# Reshaping a minibinder for gluconokinase

Target, gluconokinase from Thermomonosporaceae: MGGGDLPVRVIVVMGVAGCGKTTVGRLLASRLGVDYAEGDDFHTPANVRKMADGTPLTDADRRPWLKAIESWITGRLESGRPAVVACSALKRAYREMLGLGRPGVALVYLNADRTTLEARLHQRPGHFFRANMLAGQFADLEPPTRDEALWVDAGNPLPEIVAEITEGMARRYPPAG

Starting binder: MRTVTRRFRDRDGREREFRGDAAPASADILSDLLNVYLDKDGYVKIDDDDSIAFLYDFAPQANMTEEARRELLAAADLL

Computed backbone of the complex, before any changes:
């Protein structure tokens, strides 16, 4: 129960495609005994169709997606039910729309070196879609400040990533008093 | 060494099995990773490309036999 006094209710795990945010988010949620939500599941049917057709989403397309995630986060804060959500959240404007500066919300940034992620993606035959999207992801990325987010090296082994998140959250959001 | 055995469904829906020997710490990590993707029937189902890519990253880092490493990568190729 170490951290039962922390005010954090929702942990948002952000990063570019291939950084491991889904894997880390699922494992973190499992170890904390809390719910997990996949941010990409909040897309409108229209956005799902555009992505399936290979059409890039505009910022206008992303607005209802970000609003849906924001509403879900707000519901968790109000109900007091802790959770982890994975969301790329690459631009500062998106993070503002998600309300990530609010009390009770913590942001984890899985910092990934592009060369490392390219190596990961090239290992799977026929997965050119992921490699092509990575350049766009890094072009969109506006890294959070160190004040805004807990930075975690996505190149570390998975147990070290999860431990760093757990320990960093305790340091960053210590119990009151 | 500890043996990790998991049933999975490949991308064509066929039932497959992964079986591999790893040092206890690596076996625990692999088990934790795969367990978060178990469906209600006890099969590993990973339909998220980032998660599959993570298996390719994990395999060379893990303390496992060469046979287990090859089996894990073969499973990732089928997922």

Every structure and every effect on binding described here comes from computation rather than experiment.

## Phenylalanine 54 to alanine, asparagine 63 to aspartate

Carrying these changes, the binder forms a weaker predicted interaction than the starting design, which stays. Its Phe54 lay against target Gly20, Thr23 and Leu158, while its Asn63 had no stable contact. Losing the ring may cost packing, but this candidate cannot be placed reliably.

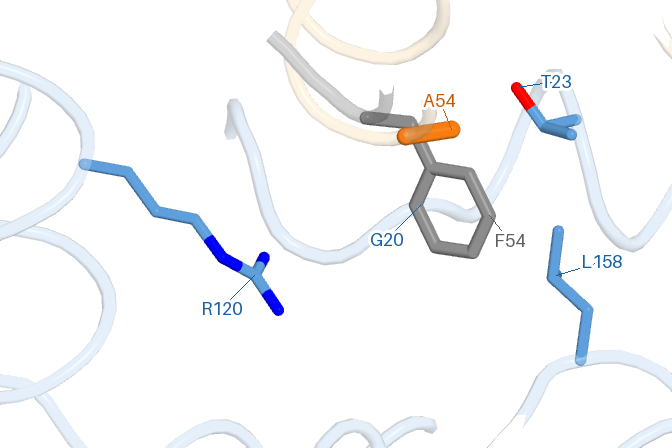
Phenylalanine 54 to alanine, with the old side chain gray, the new one orange, and target Gly20, Thr23, Arg120 and Leu158 blue. Dashes in these pictures mark polar contacts in a single prediction; a bond that most other predictions lack is treated as absent in the text.

## Isoleucine 29 to tyrosine, isoleucine 52 to leucine

Predicted affinity is roughly maintained, and neither change is kept. Binder Tyr29 still touches target Pro159 and adds packing and a backbone hydrogen bond at Leu158, without evident benefit. Either side chain at binder position 52 rests against target Arg124.

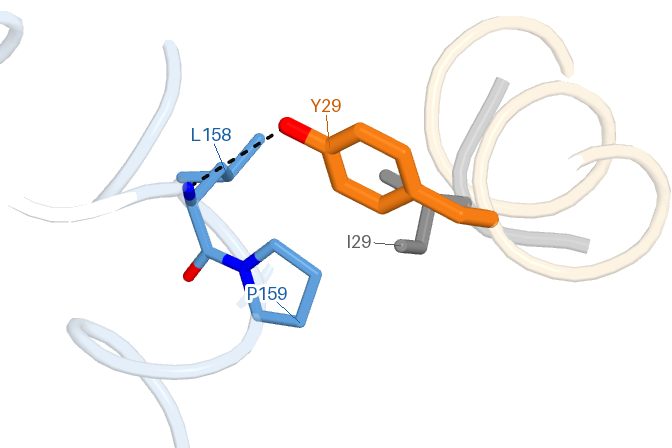
Isoleucine 29 to tyrosine, beside target Leu158 and Pro159.

## Aspartate 32 to glutamate, phenylalanine 58 to tyrosine

This candidate may well bind far more tightly, according to the prediction, and both changes carry forward. Binder Glu32 keeps the salt bridge to target Arg31 and now also packs against Leu27 and Arg31. Its extra carbon plausibly supplies the reach, and neither ring at binder position 58 makes steady contact, but the changes are not tested separately.

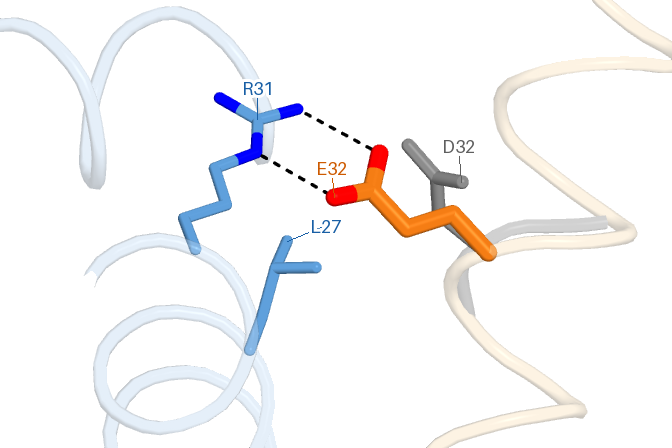
Aspartate 32 to glutamate, beside target Leu27 and Arg31.

## Isoleucine 29 to phenylalanine, serine 51 to glycine

In predicted binding, this pair far outperforms the best design so far and is kept. Binder Phe29 covers target Leu158 as well as Pro159, a nonpolar patch. Binder Gly51 hydrogen-bonds to target Thr23 through its backbone, replacing the serine's bond and perhaps allowing a closer fit.

Elsewhere, binder Leu33 and Gln61 pick up target Leu158 and Pro157, respectively. Binder Asp50 loses its hydrogen bond to target Gly18, and binder Asp57 its packing against target Arg120.

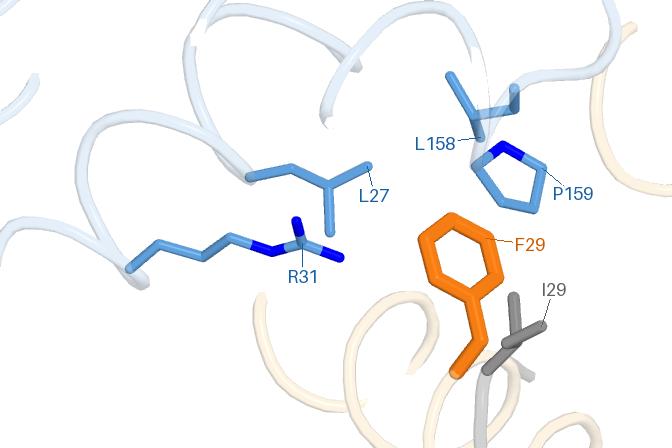
Isoleucine 29 to phenylalanine, with target Leu27, Arg31, Leu158 and Pro159.

## Aspartate 50 to leucine, tyrosine 58 to histidine

Under these changes, modelled affinity falls steeply, so both are dropped. In the best design so far, binder Asp50 hydrogen-bonds to the backbone of target Gly20, Lys21 and Thr22. Leucine's side chain cannot, a likely cost, and it lies against target Ala17 and Gly18 as the binder shifts. Binder position 58 trades a glancing touch on target Pro159 for packing against Pro157 and Leu158.

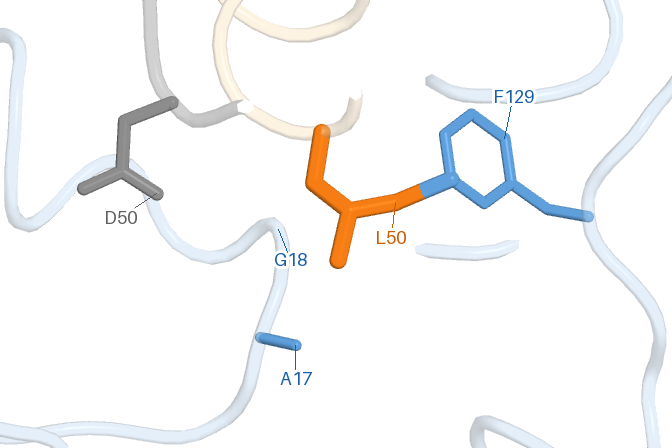
Aspartate 50 to leucine, with the old binder overlaid on the new pose near target Ala17, Gly18 and Phe129.

## Tyrosine 56 to leucine, leucine 79 to lysine

With this pair, the predicted interaction is weaker, and neither change stays. Binder Tyr56 spanned target Gln123, Arg124 and Pro125, whereas leucine reaches only Gln123. Binder position 79 loses its faint contact with target Arg124. Reduced packing, also seen at binder Leu33 and Gln61, may explain the decline.

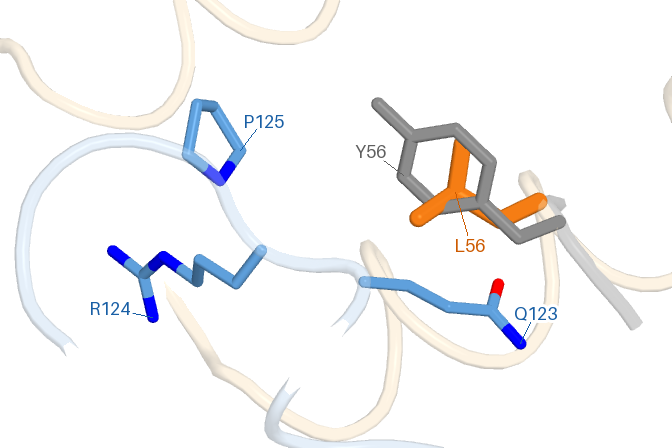
Tyrosine 56 to leucine, beside target Gln123, Arg124 and Pro125.

## Phenylalanine 29 to isoleucine, aspartate 48 to histidine, isoleucine 52 to glutamate

Computed affinity decreases sharply, and the set is discarded. Binder His48 adds a hydrogen bond to target Thr22, and binder Glu52 adds salt bridges to target Arg124 and Arg130. However, binder Ile29 loses target Leu158. The new polar contacts may not repay the lost packing.

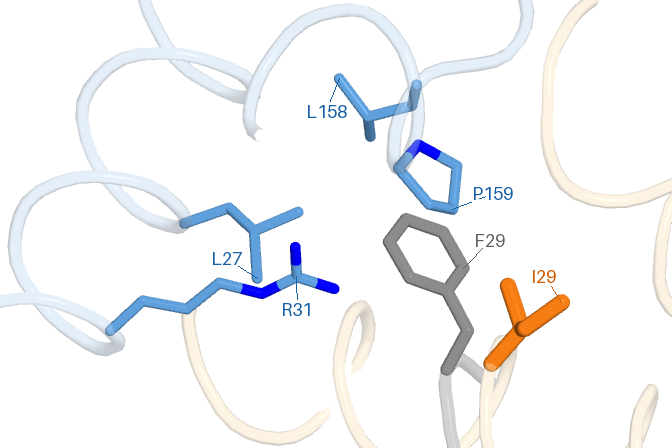
Phenylalanine 29 to isoleucine, with target Leu27, Arg31, Leu158 and Pro159.

## Phenylalanine 29 to alanine, aspartate 50 to arginine

This candidate is expected to bind far less tightly and is set aside. Its placement is uncertain, but alanine presumably gives up packing against target Leu158 and Pro159, while arginine brings a positive charge to backbone groups that suited a negative one.

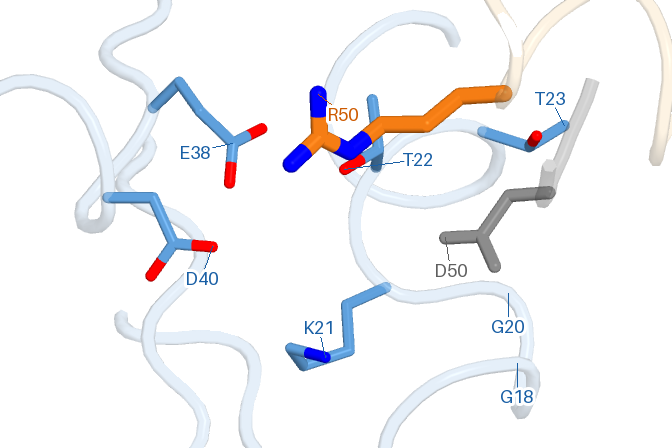
Aspartate 50 to arginine, with target residues including Gly20, Lys21 and Thr22.

## Leucine 33 to phenylalanine, isoleucine 52 to phenylalanine, alanine 53 to leucine

This set falls far behind in predicted binding and is not kept. The original side chains touched target Leu158, Arg124 and Arg120, respectively. Each replacement is bulkier, so crowding is plausible, though there is no dependable structure to confirm it.

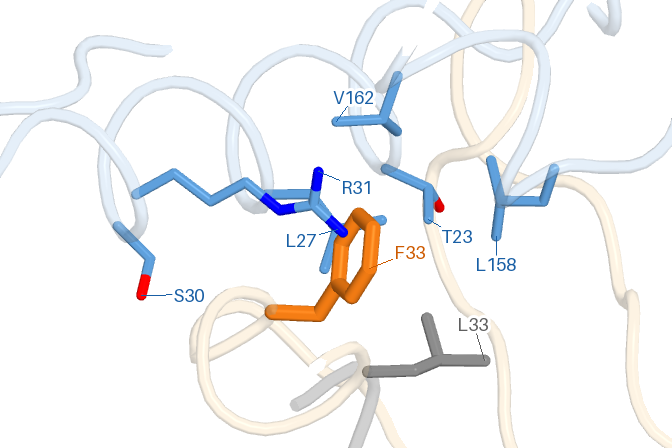
Leucine 33 to phenylalanine, overlaid on the earlier pose near target Thr23, Leu27 and Leu158.

## Glutamate 32 to tyrosine, valine 36 to lysine, tyrosine 56 to tryptophan

Under these changes, predicted affinity drops a long way, and none stays. No reliable arrangement emerges. Removing binder Glu32's charge beside target Arg31, and placing lysine where valine touched target Arg26 and Leu27, probably suits this positive patch poorly. Tryptophan's effect near target Arg124 is unclear.

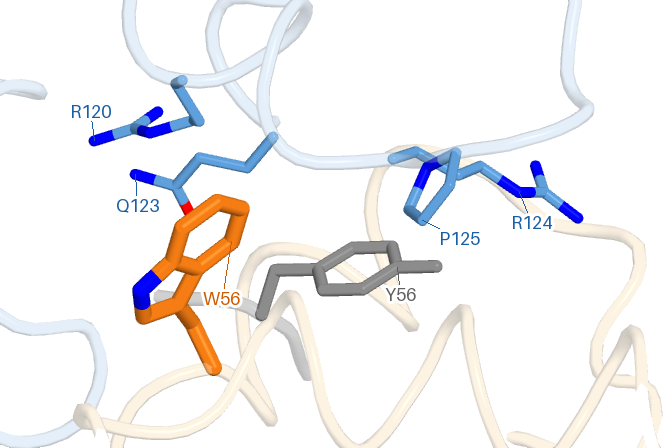
Tyrosine 56 to tryptophan, overlaid on the earlier pose near target Arg120, Gln123, Arg124 and Pro125.

## Tyrosine 37 to glutamate, aspartate 50 to tyrosine

Carrying this pair, the binder makes a far weaker modelled interaction, so both are dropped. Its Tyr37 hydrogen-bonded to target Thr23 and leaned on Arg26, while its Asp50 held the target backbone. Both attachments are probably disrupted, although the new pose is uncertain.

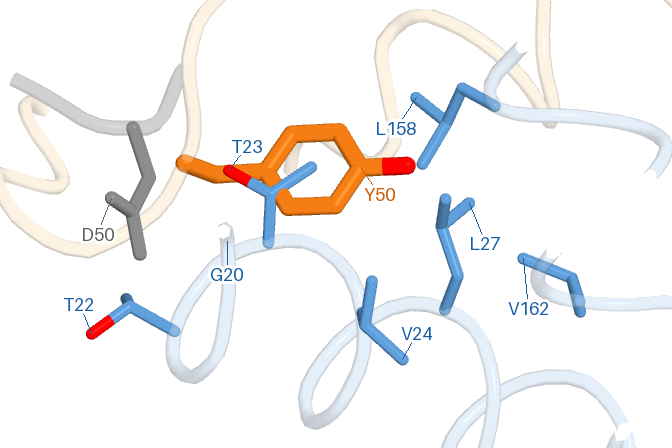
Aspartate 50 to tyrosine, overlaid on the earlier pose near target Gly20, Thr22 and Thr23.

## Alanine 53 to aspartate, phenylalanine 54 to alanine, tyrosine 56 to arginine

Predicted affinity increases, and all three changes carry forward. Binder Asp53 keeps alanine's packing against target Arg120 and adds salt bridges to Arg120 and Arg124. Binder Ala54 retains only target Thr23, and binder Arg56 exchanges tyrosine's packing for a like charge near target Arg124.

The new bridges may outweigh those apparent costs, though no change is isolated. Binder Phe29, Asp49 and Asp50 also gain contacts with target Leu27, Arg130 and Thr23, respectively.

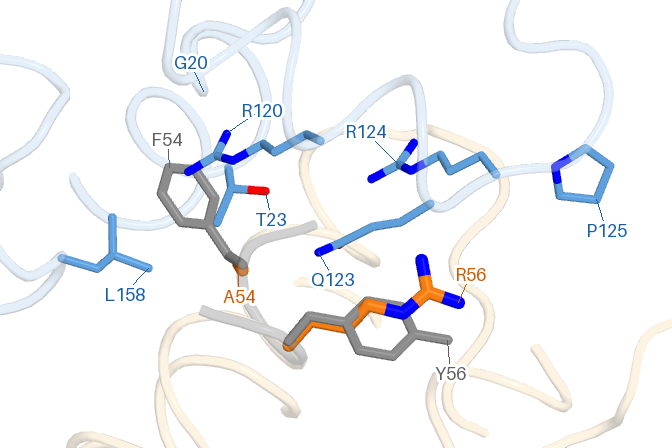
Phenylalanine 54 to alanine and tyrosine 56 to arginine, with target residues including Thr23, Arg120 and Arg124.

## Aspartate 50 to tryptophan, glutamine 61 to methionine

The prediction suggests this candidate binds far less tightly, and it is set aside. Binder Trp50 rests against target Gly18 without aspartate's hydrogen bonds, probably the main cost, and binder Gly51 loses its bond to target Thr23. Binder position 61 touches target Pro157 either way.

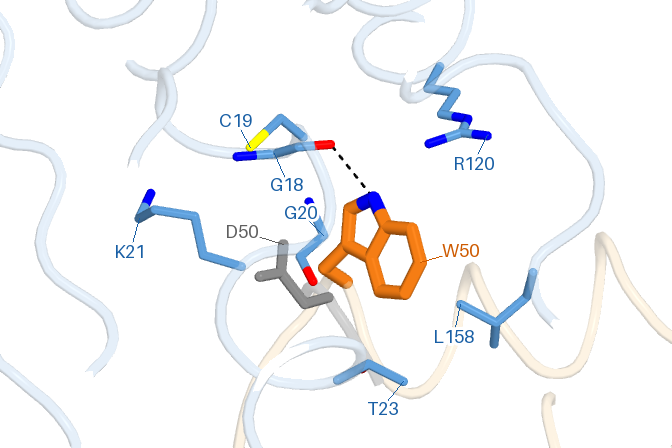
Aspartate 50 to tryptophan, with target residues including Gly18, Gly20, Lys21 and Thr23.

## Glutamate 32 to tyrosine, aspartate 50 to threonine

In computed binding, this pair greatly underperforms the best design so far and is discarded. The complex cannot be modelled confidently, but removing both carboxylates likely sacrifices the salt bridge to target Arg31 and the hydrogen bonds around target Lys21.

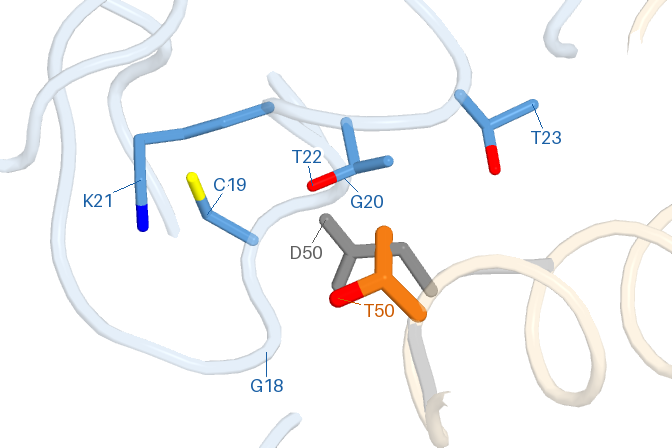
Aspartate 50 to threonine, overlaid on the earlier pose beside target Gly18 through Thr23.

## Glutamate 17 to valine, aspartate 48 to glutamate

Under these changes, predicted affinity hardly moves, and neither is kept. Binder position 17 makes no lasting contact either way, and both acids at position 48 touch target Thr22. Binder Asp50 loses its bond to target Gly20 without an evident penalty.

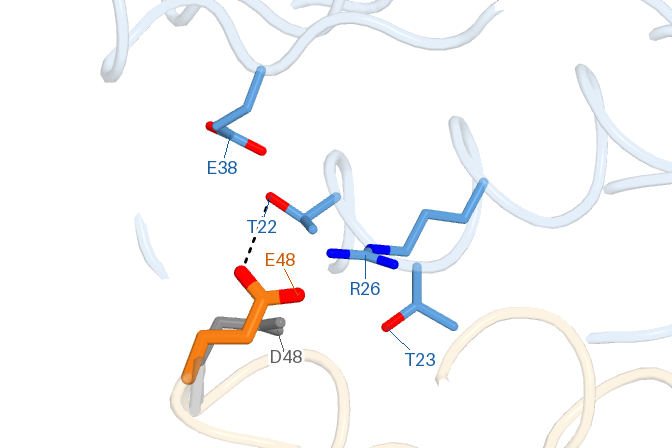
Aspartate 48 to glutamate, with target Thr22, Thr23, Arg26 and Glu38.

## Phenylalanine 29 to histidine, aspartate 49 to serine

With this pair, the predicted interaction is far weaker, so both are dropped. Binder His29 keeps target Pro159 but loses Leu27 and Leu158. Binder Ser49 gives up the salt bridge to target Arg130 and only grazes Arg124. Lost packing and lost charge pairing may both contribute.

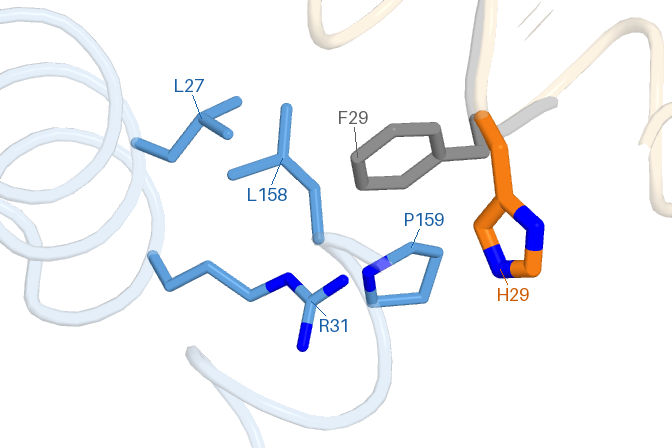
Phenylalanine 29 to histidine, with target Leu27, Arg31, Leu158 and Pro159.

## Aspartate 50 to glycine, arginine 56 to proline, glutamine 61 to tyrosine

Modelled affinity decreases greatly, and the set is discarded. The binder shifts, and none of the new residues holds a steady contact. Binder Asp50's hydrogen bonds and Gln61's packing against target Pro157 disappear. Proline removes the like charge near target Arg124 but may distort the binder's second helix.

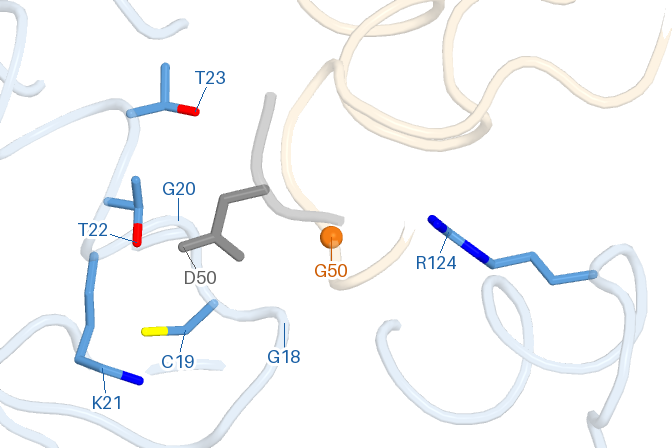
Aspartate 50 to glycine, with target Gly18 through Thr23 and Arg124.

## Arginine 19 to threonine, aspartate 21 to glutamate, tyrosine 58 to phenylalanine

This candidate is expected to bind about as tightly as the best design so far, which stays. Binder positions 19 and 21 lie on a strand with no stable target contact before or after. Binder position 58 loses its contact with target Pro159, which apparently matters little here.

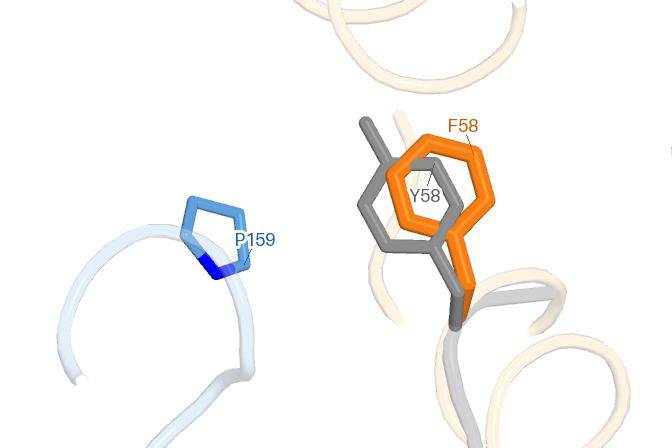
Tyrosine 58 to phenylalanine, beside target Pro159.

## What the predictions favor

The best design overall is predicted to bind far better than the start, with a confidently modelled interface. It carries isoleucine 29 to phenylalanine, aspartate 32 to glutamate, serine 51 to glycine, alanine 53 to aspartate, phenylalanine 54 to alanine, tyrosine 56 to arginine and phenylalanine 58 to tyrosine.

Final binder: MRTVTRRFRDRDGREREFRGDAAPASADFLSELLNVYLDKDGYVKIDDDDGIDALRDYAPQANMTEEARRELLAAADLL

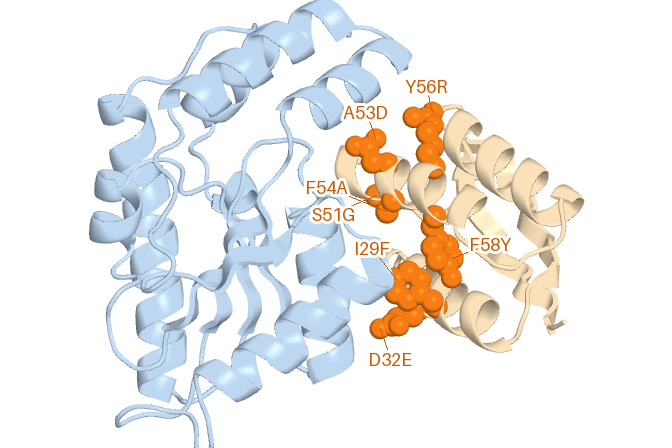
The final complex, with the target pale blue, the binder pale orange and side chains that differ from the start as orange spheres.

On the binder's first helix, the predictions favor a nonpolar ring at position 29, against target Leu27, Leu158 and Pro159, and glutamate at 32, paired with target Arg31. Binder Leu33, Val36 and Tyr37 supply the surrounding packing.

On the second helix, they favor Asp50 and Gly51 for hydrogen bonds along target Gly20 through Thr23. Aspartates at binder positions 49, 53 and 57 complement the target's cluster of Arg120, Arg124 and Arg130. Binder positions 48 and 58 appear to accept similar side chains.

Because changes come in groups, individual credit remains an inference. The clearest thing to avoid is replacing binder Asp50, since every candidate that does so has far weaker predicted binding. The predictions also discourage a smaller side chain at 29, losing the negative charge at 32 or 49, and adding bulk at 33, 52 and 53 together.